# Reading a minibinder interface on a streptococcal protein

The surface this binder covers is a patchwork of aromatic and aliphatic side chains, mixed with arginines, lysines and acidic residues. It spans helices and neighbouring loops of the target, a large polyvalent protein-associated domain-containing protein from Streptococcus, of which this sequence may be a single domain.

Target: MNTFKKDIIQHYPKNDSFLYRLLSRMQYDCNYYLGNGERCEKYLWGETVELHLAYMELLWDNFSSTEKPEWLTKEELEDYKRKMILK

The starting design is a helical minibinder of 93 residues, which meets the target mainly through its third and fifth helices.

Starting design: DIEEILEIIDKYVGDRERFKEEIEGASLLDIMVLLFYQINIVAEADKSAAKELFDLALKYFREAVEENPDDEDAREAYEEMERLYELLKEYFN

Here is the predicted structure of the unmutated complex.
């Protein structure tokens, strides 16, 4: 995991609106990857599918339990992992 | 203006038309996130180009604030981009 991206997720002011917007965009990119993006990794923030999902999970986990976004659950994150990571 | 930003994105990420369409109709706060996203992708290939893109993004939002000083979205976008720059500036050396 890149220290540059990890530092942003862990050191940016907690629960700042930027972090929610970043996570929302990362989710949009997952949906694009699975749909019209035809599984192209080019537009993912995380370099690879696996890293993109790892950064999303790190970002999601970094929100306190009362501040987790209502529009993205842990179950949905696990679903993205199942759909996007081919075995 | 935006054309310099689009040239860097096209060179390192490709498909300036896709990015141009994504920012069309987007709020300044959404554009800020999209530009940060692209800066990170460019940085994987060329740190100097990423620094240049970051400087152009800061200029873009500074000019937006100057044109409409009462626009809270412009001010917030500039402040967030500036904070990101201060956090990350050592990674562009």
């Amino acid at each position: 995991m890149n220290t540059f991206k990890k530092d942003i997720i862990q050191h940016y002011p907690k629960n700042d609106s930027f972090l929610y917007r970043l996570l929302s965009r990362m989710q949009y990119d997952c949906n694009y990857y699975l749909g019209n993006g035809e599984r192209c990794e080019k537009y993912l923030w995380g370099e690879t599918v696996e890293l993109h999902l790892a950064y999303m999970e790190l970002l999601w986990d970094n929100f306190s339990s009362t501040e987790k976004p209502e529009w993205l659950t842990k179950e949905e994150l696990e679903d993205y992992k199942r759909k996007m990571i081919l075995k | 203006d935006i054309e310099e930003i689009l040239e860097i994105i096209d060179k390192y990420v490709g498909d300036r038309e896709r990015f141009k369409e994504e920012i069309e109709g987007a709020s300044l706060l959404d554009i800020m996130v999209l530009l940060f996203y692209q800066i990170n992708i460019v940085a994987e290939a060329d740190k100097s180009a990423a620094k240049e893109l970051f400087d152009l993004a800061l200029k873009y939002f500074r000019e937006a604030v100057e044109e409409n000083p009462d626009d809270e979205d412009a001010r917030e976008a500039y402040e967030e981009m500036e904070r990101l720059y201060e956090l990350l500036k050592e990674y562009f050396n």

All structures and binding effects here are model predictions, not experimental findings. Each step makes one edit to the template, meaning the best design so far, and is judged against it.

## Step 1: V13I

With V13I, in the binder's first helix, the modelled interface is essentially unchanged. Valine hydrogen-bonds to target K42 through the backbone, whereas isoleucine only grazes that residue. The two side chains are similarly branched and hydrophobic, which may explain the tolerance. The template keeps valine.

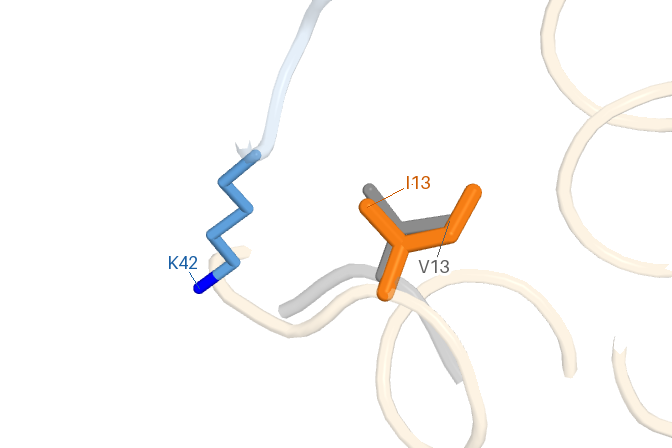
V13I beside target K42, with the old side chain in gray, the new one in orange and the target in blue. These views use one predicted model apiece and draw its polar contacts as dashes; the description keeps to bonds found in a majority of the models.

## Step 2: N40F

N40F, in the third helix, improves the modelled interface greatly. Asparagine sits against target F4, K5 and W45, and phenylalanine keeps the same neighbours. The likely difference is the quality of the contact: a nonpolar ring suits two aromatics and the hydrocarbon stem of a lysine better than a small amide does. Elsewhere, binder V13 gains contact with target Y43, and binder R18 forms a salt bridge with target D29. This design becomes the template.

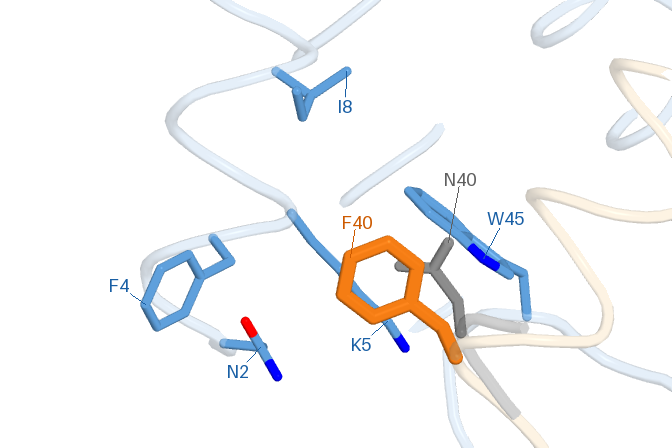
N40F among target N2, F4, K5, I8 and W45.

## Step 3: Y37W

The modelled interface deteriorates sharply with Y37W. Tyrosine, in the middle of the third helix, lies against target L22, R25, D29 and W45, and hydrogen-bonds to D29 and the W45 backbone. Tryptophan retains only contact with W45. Its wider ring system lacks the hydroxyl and probably cannot occupy the same space.

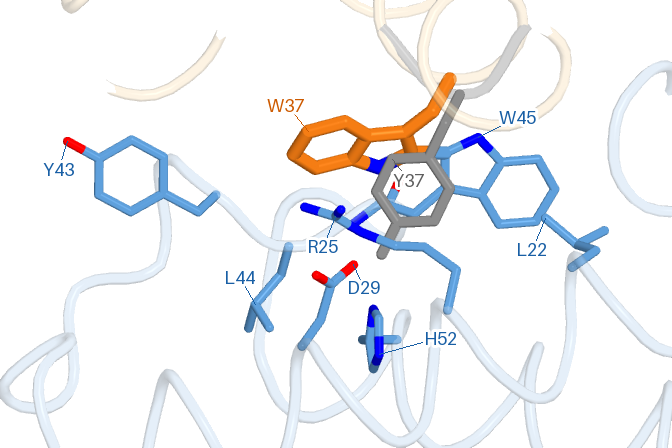
Y37W with target L22, R25, D29 and W45.

## Step 4: V13L

V13L makes the modelled interface deteriorate. The backbone hydrogen bond to target K42 survives, but leucine leans against K42 and gives up valine's contact with target Y43. Both residues are hydrophobic, so shape seems to matter: leucine branches farther from the backbone than valine or isoleucine.

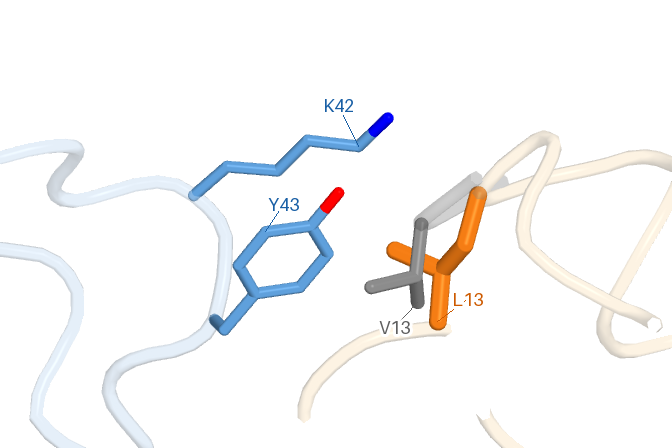
V13L next to target K42 and Y43.

## Step 5: Y37A

Y37A brings a large deterioration in the modelled interface. Alanine still touches target W45, but it cannot reach target L22, R25 or D29, and the tyrosine's hydrogen bonds disappear. With both a larger and a smaller residue faring badly, the site appears to need tyrosine's particular shape and polar tip.

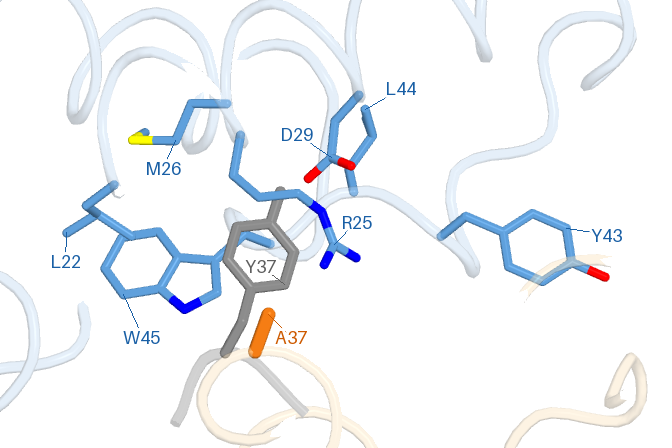
Y37A with target L22, R25, D29 and W45.

## Step 6: F40H

After F40H, the modelled interface deteriorates substantially. Histidine keeps phenylalanine's contacts with target F4, K5 and W45, and even adds a hydrogen bond to K5. Like the original asparagine, however, it is polar. The patch seems to reward a hydrophobic ring more than an extra hydrogen bond.

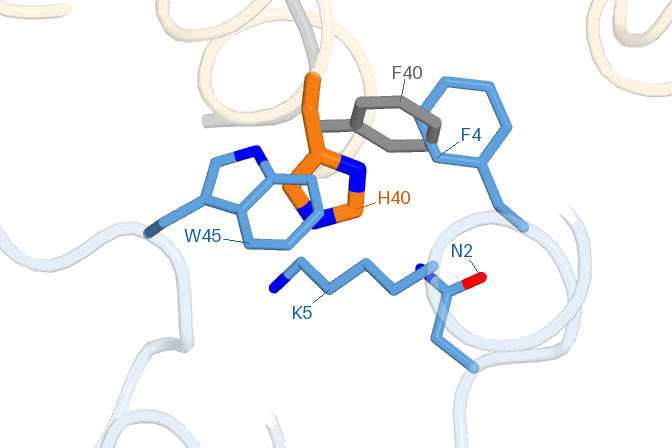
F40H among target N2, F4, K5 and W45.

## Step 7: R18N

R18N, in the second helix, causes the modelled interface to deteriorate markedly. Arginine reaches across to target Y32 and Y43 and pairs with target D29, despite the nearby positive charge of target R25. Asparagine makes no lasting contact, presumably because it is too short. Binder D15 also loses its hold on target Y43.

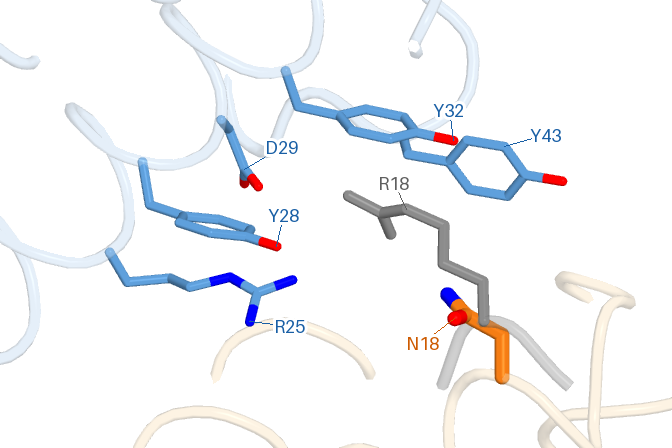
R18N with target R25, Y28, D29, Y32 and Y43.

## Step 8: F36L

The modelled interface deteriorates heavily under F36L. From the third helix, phenylalanine spans a hydrophobic cluster formed by target I8, F18, L22 and W45. Leucine reaches only F18. Being nonpolar is apparently not enough here, and the breadth of the ring is probably what ties the cluster together.

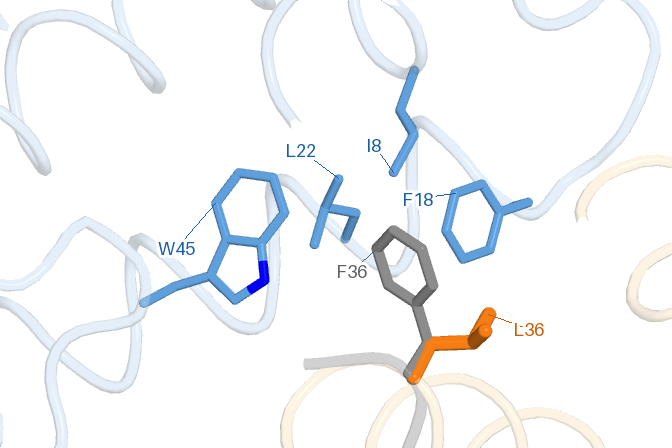
F36L facing target I8, F18, L22 and W45.

## Step 9: L87M

L87M, in the fifth helix, leaves the modelled interface about where it was. Methionine preserves leucine's contacts with target I8 and Y12 and extends to target D7, while other contacts around the interface come and go. A flexible hydrophobic chain seems an adequate substitute, but leucine stays in the template.

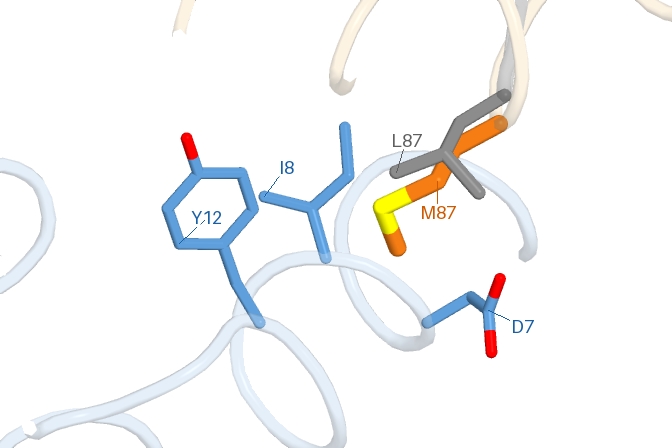
L87M beside target D7, I8 and Y12.

## Step 10: L29I

With L29I, near the start of the third helix, the modelled interface deteriorates. Both side chains rest against target R21, so the local contacts offer little explanation. Farther along, binder V33 loses touch with target L22, and binder R83 loses its hydrogen bond to target Y12. Isoleucine's weaker preference for helices may contribute.

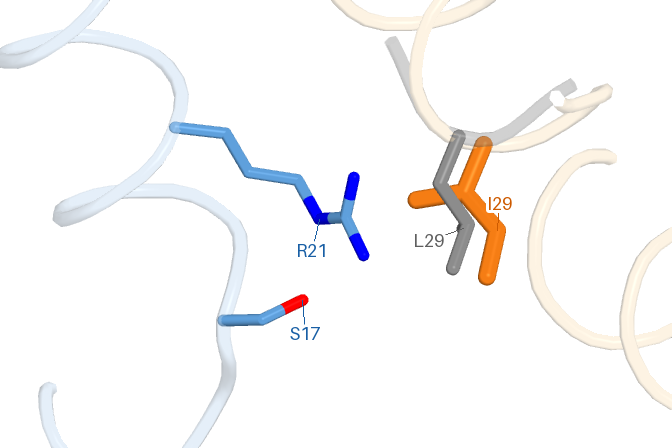
L29I near target S17 and R21.

## Step 11: V13Q

For V13Q, the deterioration of the modelled interface is large. Glutamine keeps both the backbone hydrogen bond to target K42 and the contact with target Y43, so lost contacts do not account for it. Taken together, the variants at this position suggest a preference for a hydrophobic side chain that branches close to the backbone.

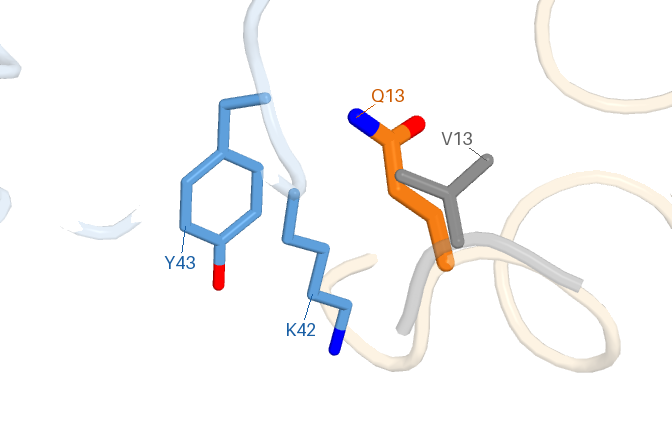
V13Q next to target K42 and Y43.

## Step 12: F36N

F36N makes the modelled interface deteriorate severely. The complex can no longer be placed with confidence, so no new contacts can be described. A small polar amide is presumably a poor replacement for the ring that joins target I8, F18, L22 and W45, where even leucine falls short.

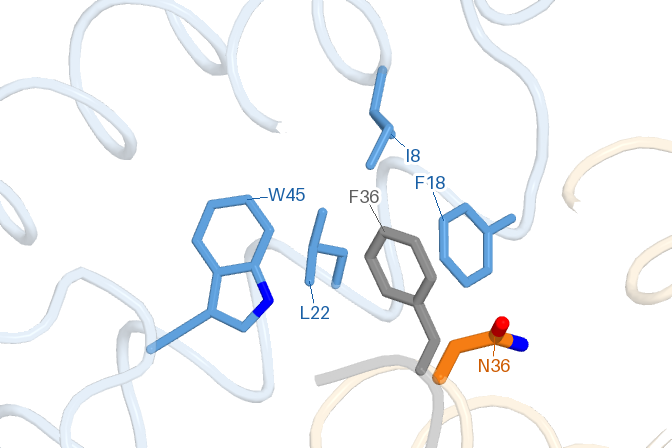
F36N with target I8, F18, L22 and W45.

## Step 13: I41Q

The modelled interface deteriorates steeply with I41Q, in the third helix. Isoleucine only brushes the target loop from K42 to W45, while glutamine hydrogen-bonds to the K42 backbone. Meanwhile, binder R18 loses target D29 and Y32, and binder V13 loses target Y43. A polar group here may unsettle the fit around the loop by more than its new bond repays.

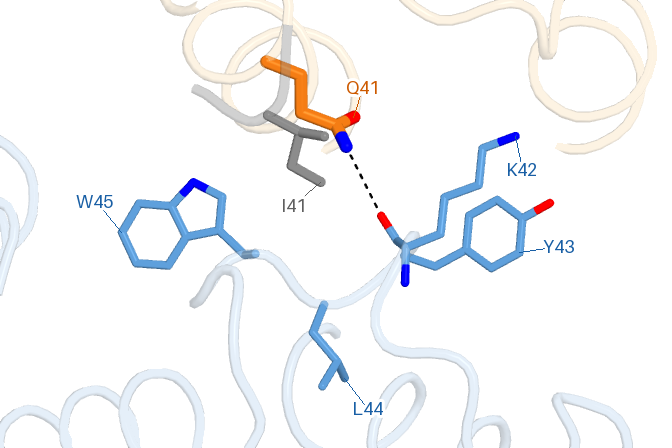
I41Q along target K42, Y43, L44 and W45.

## Step 14: D30Y

D30Y, early in the third helix, leads the modelled interface to deteriorate. Aspartate forms a salt bridge with target R21, and tyrosine trades it for a hydrogen bond to target R25. Next to these arginines, a neutral hydroxyl is probably a weaker partner than a negative charge.

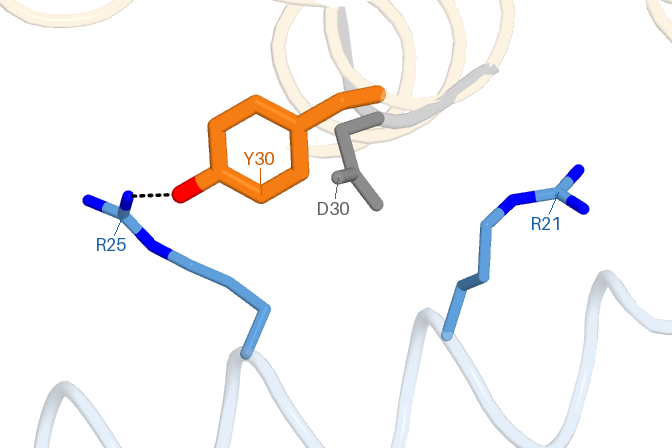
D30Y with target R21 and R25.

## Step 15: L29E

Under L29E, the modelled interface deteriorates. Glutamate keeps leucine's contact with target R21 and adds a salt bridge, but binder E80 loses its contacts with target Y12. Since binder D30 already pairs with R21 in the template, another acid may add little. Neither replacement matches leucine, though the contacts do not settle why.

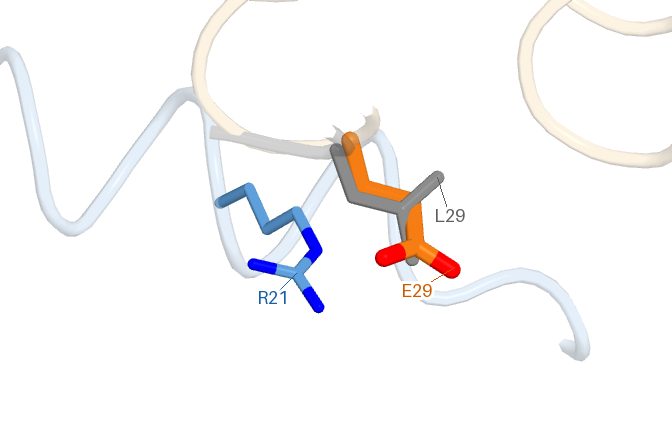
L29E against target R21.

## Step 16: Y37P

Y37P produces a severe deterioration of the modelled interface, and the binder's position on the target becomes uncertain. Proline offers neither the ring nor the hydroxyl that engage target L22, R25, D29 and W45. It also lacks the backbone NH that a helix needs, so it may distort the third helix as well.

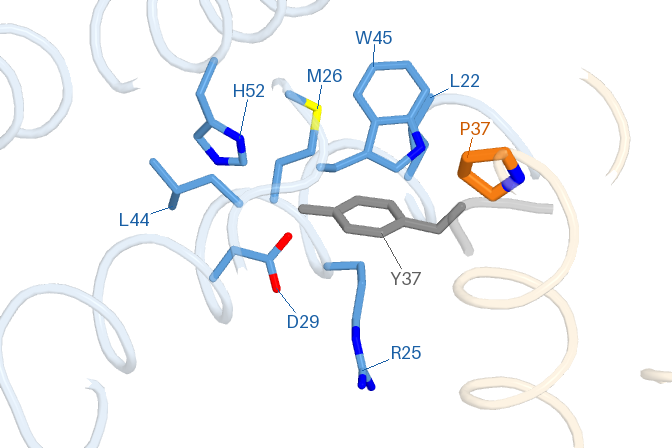
Y37P with target L22, R25, M26, D29 and W45.

## Step 17: L34F

With L34F, in the third helix, the modelled interface improves. Leucine and phenylalanine both lie against target R25, but an aromatic face can offer arginine a broader surface and a cation–π interaction, which is a plausible source of the gain. Binder R18 shifts too, losing target D29 and Y43 while hydrogen-bonding to target Y28. This design becomes the template.

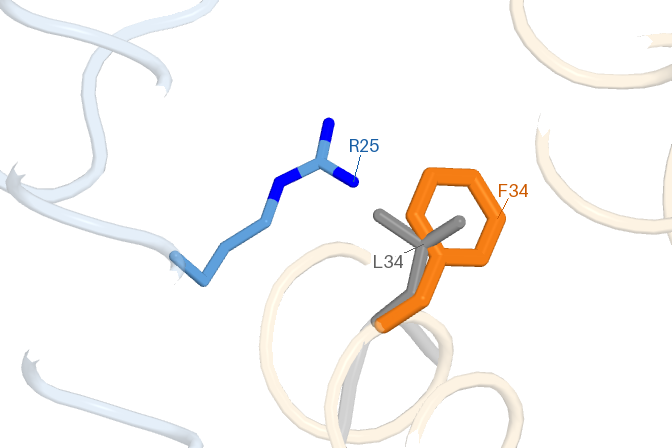
L34F against target R25.

## Step 18: D15E

D15E, in the loop after the first helix, makes the modelled interface deteriorate strongly. Glutamate keeps aspartate's contact with target Y43 and adds a hydrogen bond to it. However, binder R18 loses its bond to target Y28, binder Y37 loses its backbone bond to target W45, and binder I41 loses contact with W45. The longer side chain may push this part of the interface out of alignment.

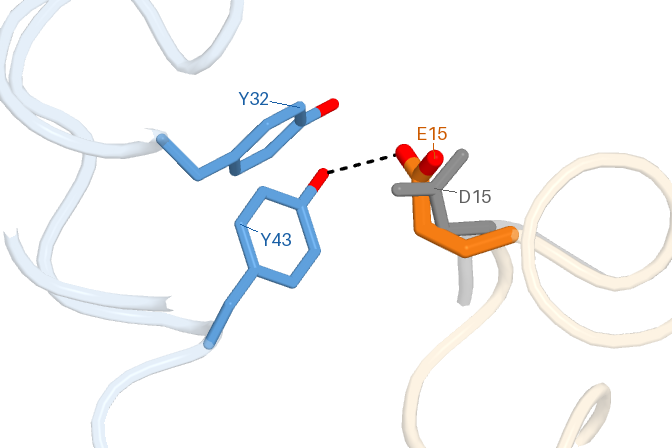
D15E near target Y32 and Y43.

## What this target wants

The best design carries N40F and L34F, and its modelled interface is confidently predicted and greatly improved over the start.

Final design: DIEEILEIIDKYVGDRERFKEEIEGASLLDIMVFLFYQIFIVAEADKSAAKELFDLALKYFREAVEENPDDEDAREAYEEMERLYELLKEYFN

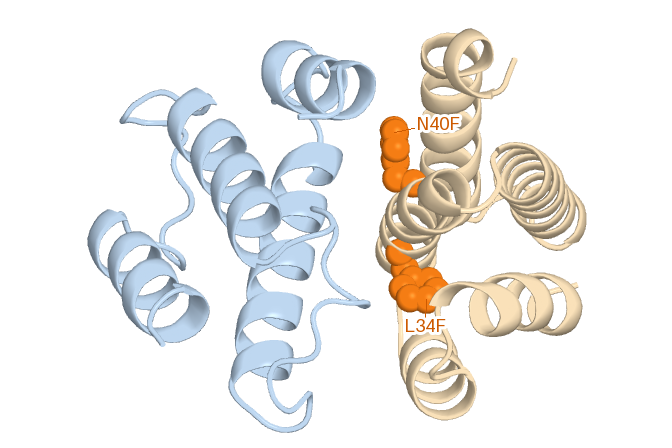
The final complex, with the target in pale blue, the binder in pale orange and the side chains changed from the start as orange spheres.

The predictions favor an aromatic core on the binder's third helix. Position 36 wants phenylalanine to span target I8, F18, L22 and W45. Position 37 wants tyrosine, with its hydrogen bond to target D29. Position 40 does best with phenylalanine against target F4, K5 and W45, and phenylalanine at 34 outperforms leucine against target R25.

Around that core, the predictions favor leucine at 29 and aspartate at 30 beside target R21, a long arginine at 18 reaching the target's tyrosines, and the short aspartate at 15. Position 13 takes valine or isoleucine, and 41 prefers isoleucine to glutamine. The fifth helix covers target F4, I8, Y12 and F18, though only its position 87 is tested, where leucine and methionine serve about equally.

The edits to avoid are those that shrink or reshape the rings at 36 and 37, or put polar side chains at 13, 40 or 41. An added hydrogen bond or salt bridge is no guarantee of stronger predicted binding: on this surface, the models favor well-fitted nonpolar contact with the existing polar partners kept close by.